Swap by swap: a minibinder against an Acinetobacter DUF4468 protein

The binder covers a face of beta strands and adjoining loops on its target, a DUF4468 domain-containing protein from Acinetobacter. Nonpolar side chains lie along these strands, bordered by lysines, glutamates and other polar residues. The 71-residue minibinder meets this surface with four strands of its own.

Target sequence: MRKKNYLYFLFLMLITANNVSASEDQLSTLILKVNAKSSSNAEIDLMENKLIERASWKIKCQYKVFEDMKACIMSKGPISILHVNNQYIVNIGEKQLKNNPVFIHIDNKEILQEREGLFRNSSELIKQFKRGNYAFTRFYNNKKQLIENKVSLNGFTDAFNDMEVQFSKLGNDKNYSF

Starting binder: VIVRRFGDFLVVRYLVKPPGAKKPRYVIAVYSYKQRTAQYHYLDDDEDDPDAEVSEADQAVGRRIIAEALQ

Computed backbone of the complex, before any changes:
């Protein structure tokens, strides 16, 4: 069972938990109505899946008002993308061995590598993230263990666009009300 | 500690272990040569505080590394 299946299971359990002893007929009726509206259920499932996929990417933004410095980071697993002022930086790996390459490929595309996982050709890599389904990463950690990850890129484009919107609003908050 | 220059930025990635922490945490710092300041981000997830900013103590470690690299 994948994370999406666990979320459906948890959602269903939340619906049933409040009504276990007294509302079995109400819960059964609700379940039947949900099943009878299969096309409506499919649309709800798609919306929930998109929200879950988006939420799997964490976004944090900071603005240093006096220095006028804008930064956002979006991350999932070993992948982090930073937008600092007018530059993007793709960082792959968290606890990797110094002076060693980090490898990545998206789906069945060419393997890319960069020493220490700080990738210089960020715009092309970001395009591949937007179009891809899975990123496969490989690096040695600081304990000299080989770490390989398969990272779903579902929700990446939505998260990246959300980060860009948040980034564009930094600085517009300079005129705080008291 | 990893220190790499990216144009107008110096990128620093380093490990910290806050007092009382069970596991070390990674920080990425991006220092701007033009603005003479850095932004700091934790790279690992913290389920207890997902919105946590990098602590002043953890930023101080990065400031020292940046200062040494700029000499």
């Amino acid at each position: 069972m994948r994370k999406k299946n666990y979320l459906y299971f948890l959602f269903l359990m939340l619906i049933t938990a409040n009504n276990v002893s007294a509302s079995e007929d109400q819960l059964s009726t609700l379940i039947l109505k949900v099943n009878a509206k299969s096309s409506s259920n499919a649309e709800i499932d798609l919306m929930e899946n998109k929200l879950i996929e988006r939420a799997s990417w964490k976004i944090k933004c900071q603005y240093k008002v006096f220095e006028d410095m804008k930064a956002c980071i979006m991350s999932k697993g070993p992948i982090s993308i930073l937008h600092v002022n007018n530059q993007y930086i793709v960082n792959i790996g968290e606890k990797q061995l110094k002076n060693n390459p980090v490898f990545i490929h998206i789906d069945n595309k060419e393997i890319l590598q960069e020493r220490e996982g700080l990738f210089r050709n960020s715009s092309e890599l970001i395009k591949q993230f937007k179009r891809g389904n899975y990123a496969f990463t490989r690096f040695y950690n600081n304990k000299k263990q080989l770490i390989e990850n398969k990272v779903s890129l579902n929700g990446f484009t939505d998260a990246f666009n959300d980060m860009e919107v948040q980034f564009s609003k930094l600085g517009n908050d300079k005129n705080y009300s008291f | 500690v990893i220190v790499r220059r990216f144009g107008d930025f110096l990128v620093v990635r380093y490990l910290v272990k806050p007092p009382g922490a069970k596991k070390p945490r990674y920080v990425i710092a991006v220092y701007s040569y033009k603005q003479r300041t850095a932004q700091y981000h934790y790279l690992d997830d913290d389920e207890d505080d997902p919105d946590a900013e990098v602590s002043e103590a953890d930023q101080a470690v990065g400031r020292r590394i940046i200062a040494e690299a700029l000499q």

All structures and effects on binding described here come from a computer model's assessment of the interface, not from measurement.

1. What does F6->M/Y40->F do to the starting binder? The pair comes out ahead in the prediction and is carried forward. On the first strand, M6 keeps the phenylalanine's contacts with target L118 and R120 and also reaches I89. On the fourth, position 40 hydrogen bonds to target Q62 through its backbone with either side chain. Binder L15 and Y26 also gain contacts with the target's E94–K95 loop. Neither swap can be credited alone.

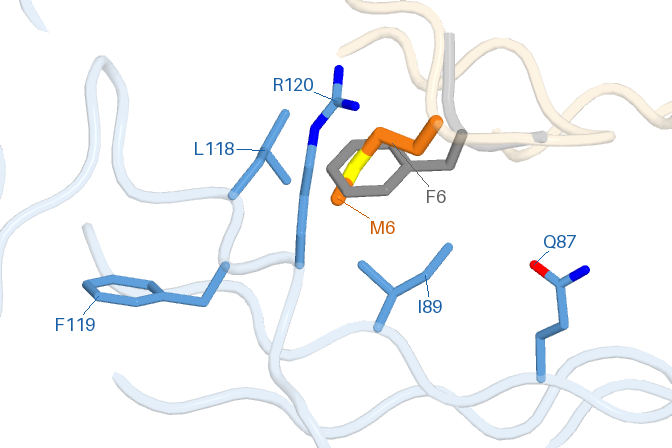
F6->M beside target I89, L118 and R120, with the old side chain gray, the new one orange and target residues blue. In every panel, a dashed line is a polar contact in that particular model; the description keeps to bonds found in a majority of the models.

2. How does L15->W, on the second strand, compare with the best design so far? It is predicted to be neutral and is not kept. Tryptophan rests against target K95 just as leucine does, so the extra bulk finds no new partner.

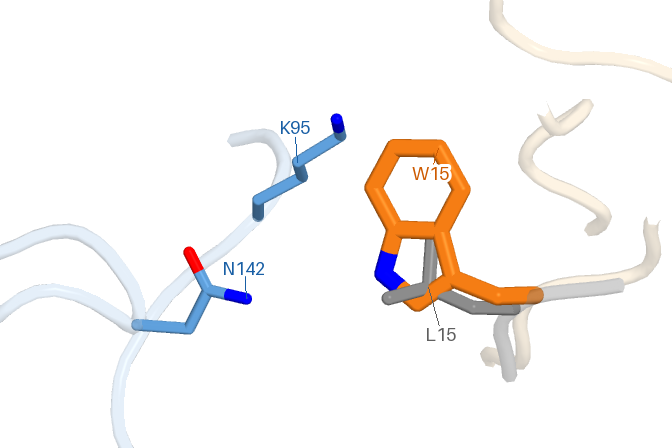
L15->W with target K95 and N142.

3. What happens with I28->T on the third strand? The design is predicted to bind more weakly, so isoleucine stays. I28 lies against target L82 and N91, whereas threonine loses both and only grazes I73. A smaller, more polar side chain probably covers the nonpolar L82 poorly.

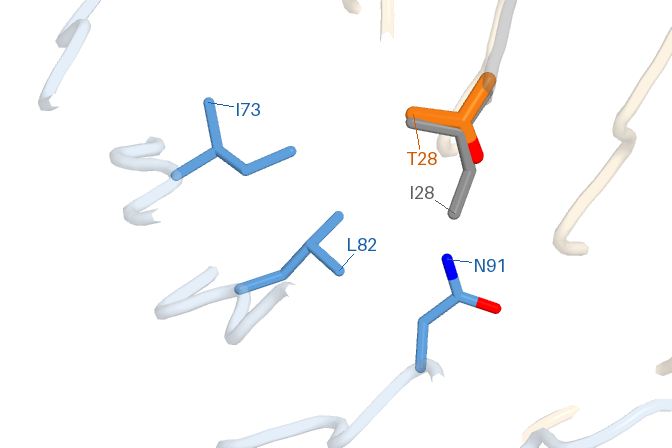
I28->T among target I73, L82 and N91.

4. What about V30->F, farther along that strand? By the model, this design is far less likely to bind, and it is dropped. Valine touches target V84, and phenylalanine adds L82 and I89. However, binder I28 loses target N91, and binder F9 and Y26 change partners. The ring may crowd a space that valine already fits, despite making more contacts.

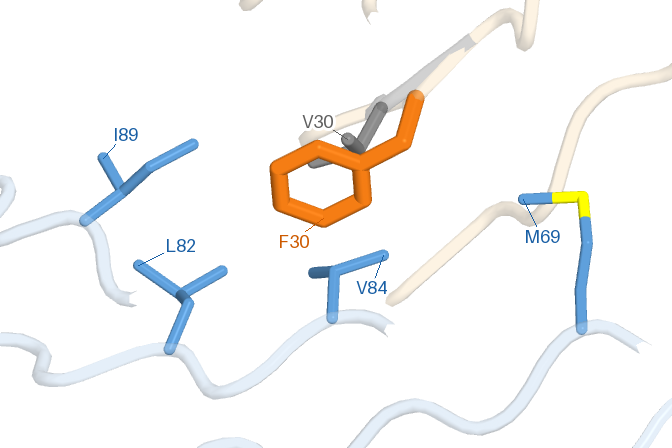
V30->F facing target L82, V84 and I89.

5. How does H41->W fare on the fourth strand? It is predicted to be beneficial and joins the best design so far. Histidine meets target Q62 and I73; tryptophan keeps these and extends to K60, A71 and L82. Its broad ring appears to cover a largely nonpolar patch that histidine cannot span.

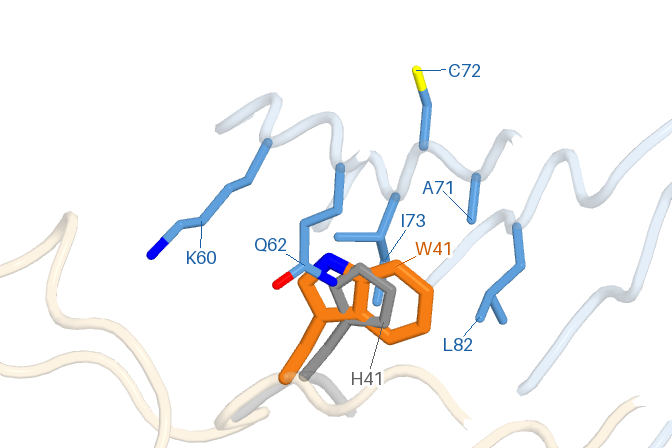
H41->W against target K60, Q62, A71, I73 and L82.

6. What does the loop swap D51->R do? The prediction is essentially unchanged, and aspartate stays. D51 only brushes target K60, while R51 hydrogen bonds to it through the binder backbone. Such a bond needs no particular side chain, which may be why reversing the charge matters little.

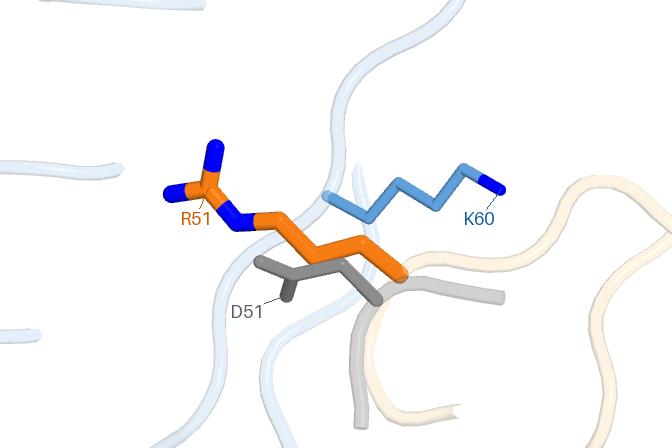
D51->R near target K60.

7. What follows from R13->D/W41->A? The pair comes out behind in the prediction and is discarded. On the second strand, R13 hydrogen bonds to target N91 and the backbone of E116, and the short aspartate makes neither bond. Alanine retains only target I73 from the tryptophan's patch. Either loss could be responsible.

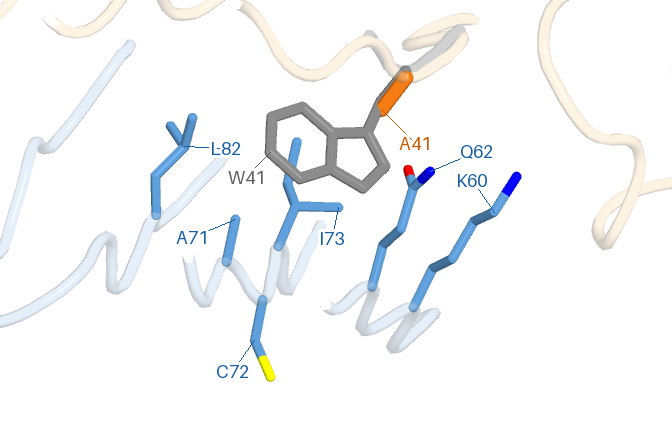
W41->A with target K60, Q62, A71, I73 and L82.

8. How does F9->L/Y26->E turn out? This design is predicted to bind more tightly, and both swaps are kept. On the second strand, L9 holds target V84 and Q87 but gives up N85. On the third, E26 hydrogen bonds to the backbone of target K95, where tyrosine used that of E94; its negative charge may also suit the lysine. Binder R13 meanwhile trades its bond to target E116 for bonds to Q96 and the G93 backbone. The two swaps' contributions cannot be separated.

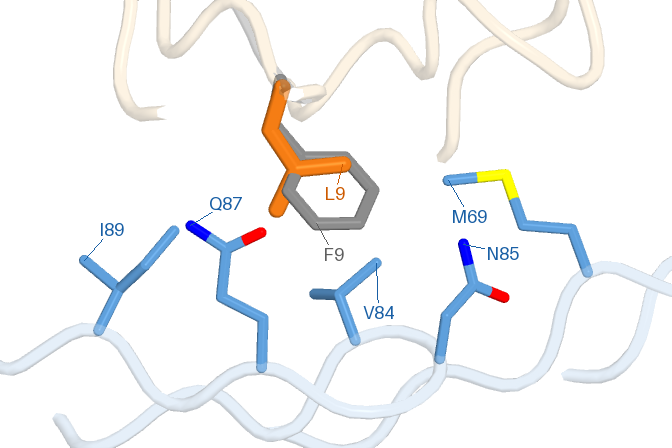
F9->L beside target V84, N85 and Q87.

9. What is the effect of I2->K/W41->T? It is predicted to be strongly deleterious and is rejected. On the first strand, K2 preserves isoleucine's contacts with target Q96 and E116 and adds a hydrogen bond to the Q96 backbone. T41, like alanine earlier, reaches only target I73. Uncovering that patch is the likelier cause, though the lysine may contribute.

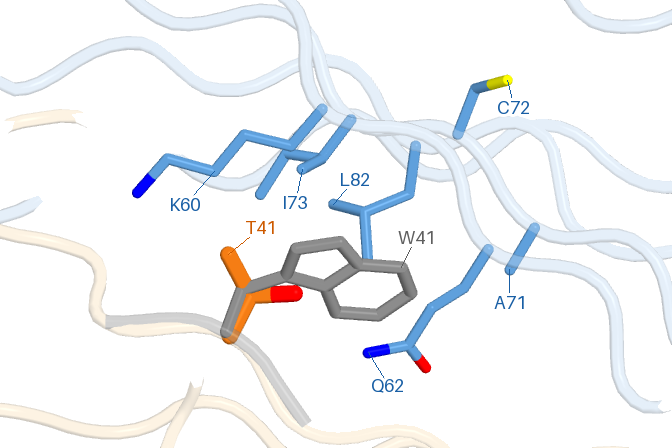
W41->T with target K60, Q62, A71, C72, I73 and L82.

10. Where does L9->F/Q39->F land? It comes out level in the prediction and is not adopted. F9 adds target M69. On the fourth strand, F39 gains target K70, A71 and V84 but loses glutamine's hydrogen bond to the M69 backbone. Binder Q35 and T37 lose hydrogen bonds too, so added packing may be offset by lost polar contacts.

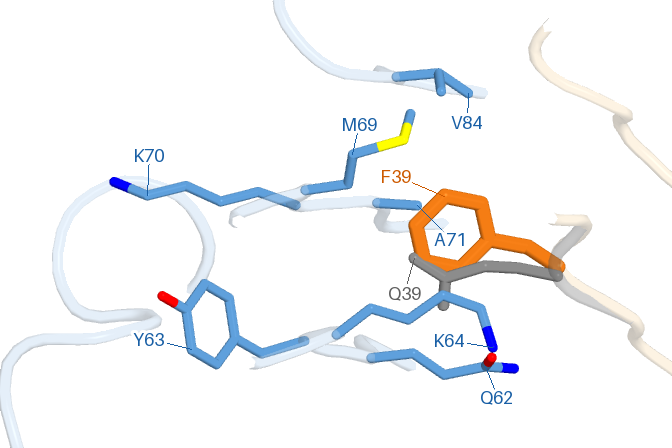
Q39->F among target M69, K70, A71 and V84.

11. And Q39->I/D45->L? The model finds it about as likely to bind, so the best design so far stands. I39 exchanges the hydrogen bond to target M69 for contact with A71. In a binder loop, L45 still touches target K58 but cannot form aspartate's salt bridge. Neither polar interaction seems essential here.

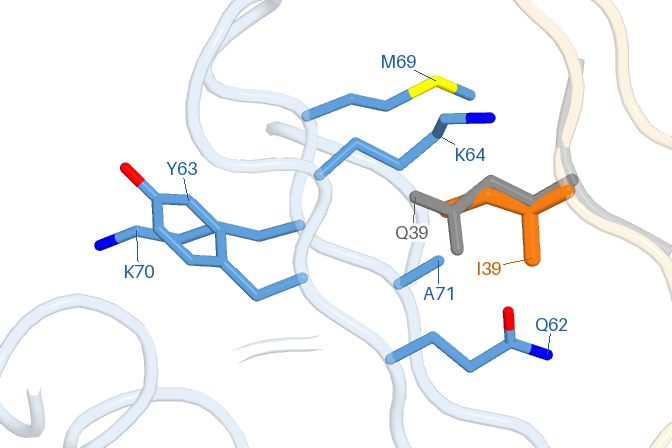
Q39->I with target Q62, K64, M69 and A71.

12. What does V1->Y do at the binder's N-terminus? It is predicted to be harmless but brings no gain, and valine stays. Both side chains merely skim target K98, suggesting that this position lies at the fringe of the interface.

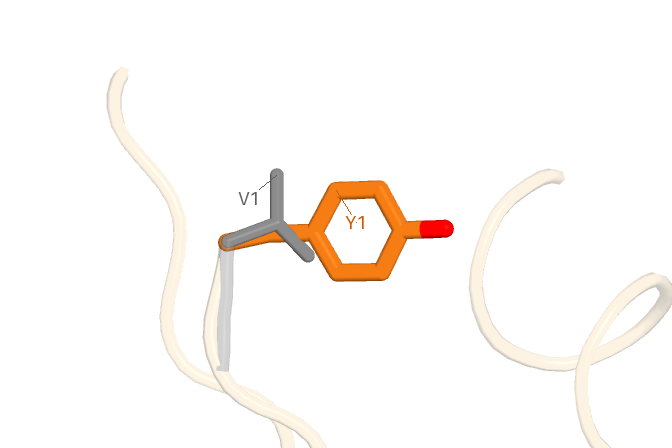
V1->Y, with no target residue close enough to draw.

13. How does M6->L/K23->N compare? The pair is neutral in the prediction and is left out. L6 keeps target I89 but loses L118, R120 and a backbone hydrogen bond to Q87, so methionine's wider reach appears dispensable. Binder position 23, in a loop, makes no consistent target contact in either form.

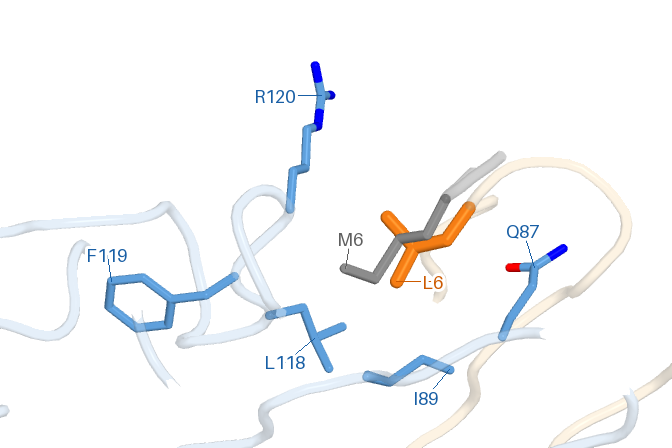
M6->L near target Q87, I89, L118 and R120.

14. What comes of P24->I/Q39->M? Predicted binding is about the same, and neither swap is kept. Binder loop position 24 retains its backbone hydrogen bond to target K95. M39 adds target Y63, K70 and A71 while losing the bond to M69. Again, more packing at this position brings no evident benefit.

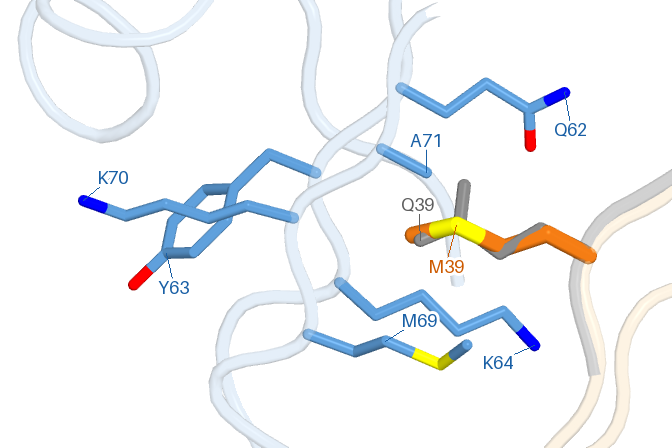
Q39->M alongside target Y63, M69, K70 and A71.

15. What about Y42->D on the fourth strand? It comes out neither ahead nor behind in the prediction, so tyrosine remains. Neither side chain engages the target consistently. Nearby, binder D45 moves its salt bridge from target K58 to K60, and binder D44 pairs with target K95 but approaches the like-charged E94. These shifts may cancel.

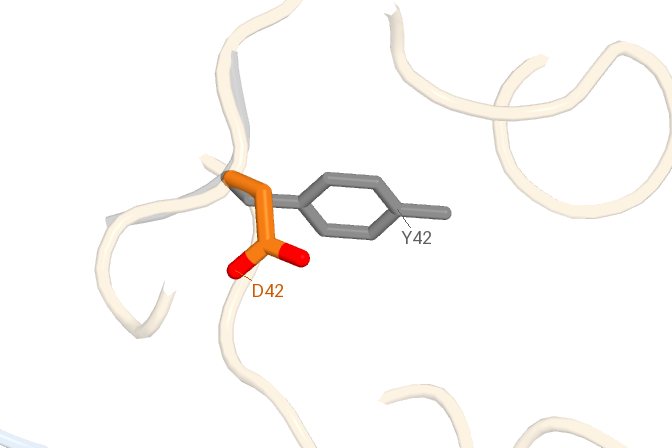
Y42->D, with no target residue near enough to show.

16. How does R13->A/V30->W fare? It is predicted to be very harmful and is set aside. A13 touches target K95 but loses arginine's hydrogen bonds to N91, G93 and Q96. W30 spreads from target V84 to A71 and L82. Lost bonds and crowding, as suspected with V30->F, are both plausible causes.

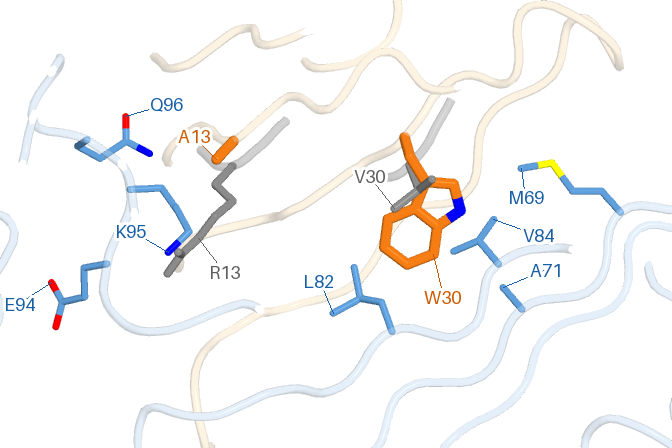
R13->A/V30->W with target A71, L82, V84, K95 and Q96.

The overall best is the design from trial 8, which carries F6->M/F9->L/Y26->E/Y40->F/H41->W. It comes out far ahead of the start in the prediction, and its interface is modelled with confidence.

Final binder: VIVRRMGDLLVVRYLVKPPGAKKPREVIAVYSYKQRTAQFWYLDDDEDDPDAEVSEADQAVGRRIIAEALQ

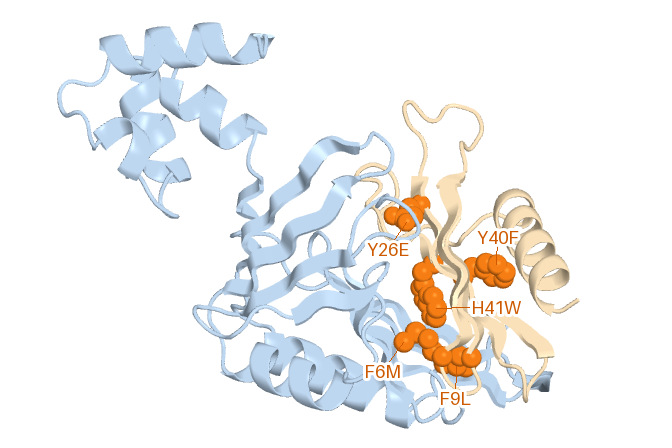
The final complex, with the target pale blue, the binder pale orange and side chains that differ from the start as orange spheres.

Against this target, the predictions favor nonpolar side chains sized to their sites. The clearest case is tryptophan at binder position 41, covering the patch around target A71, I73 and L82. Beside it, they favor isoleucine at 28 against target L82 and a compact valine at 30 against target V84. At the polar edge, a long hydrogen bond donor such as binder R13 looks worth keeping, although it is only ever replaced alongside another swap. Binder M6 with F40, and L9 with E26, are favored as pairs.

The predictions argue against a large aromatic at binder position 30, a small polar residue at 28, and designs that shorten 41 or 13. They tolerate the swaps tried at 1, 15, 23, 24, 39, 42, 45 and 51 without rewarding them, so an added contact alone is no sign of tighter predicted binding.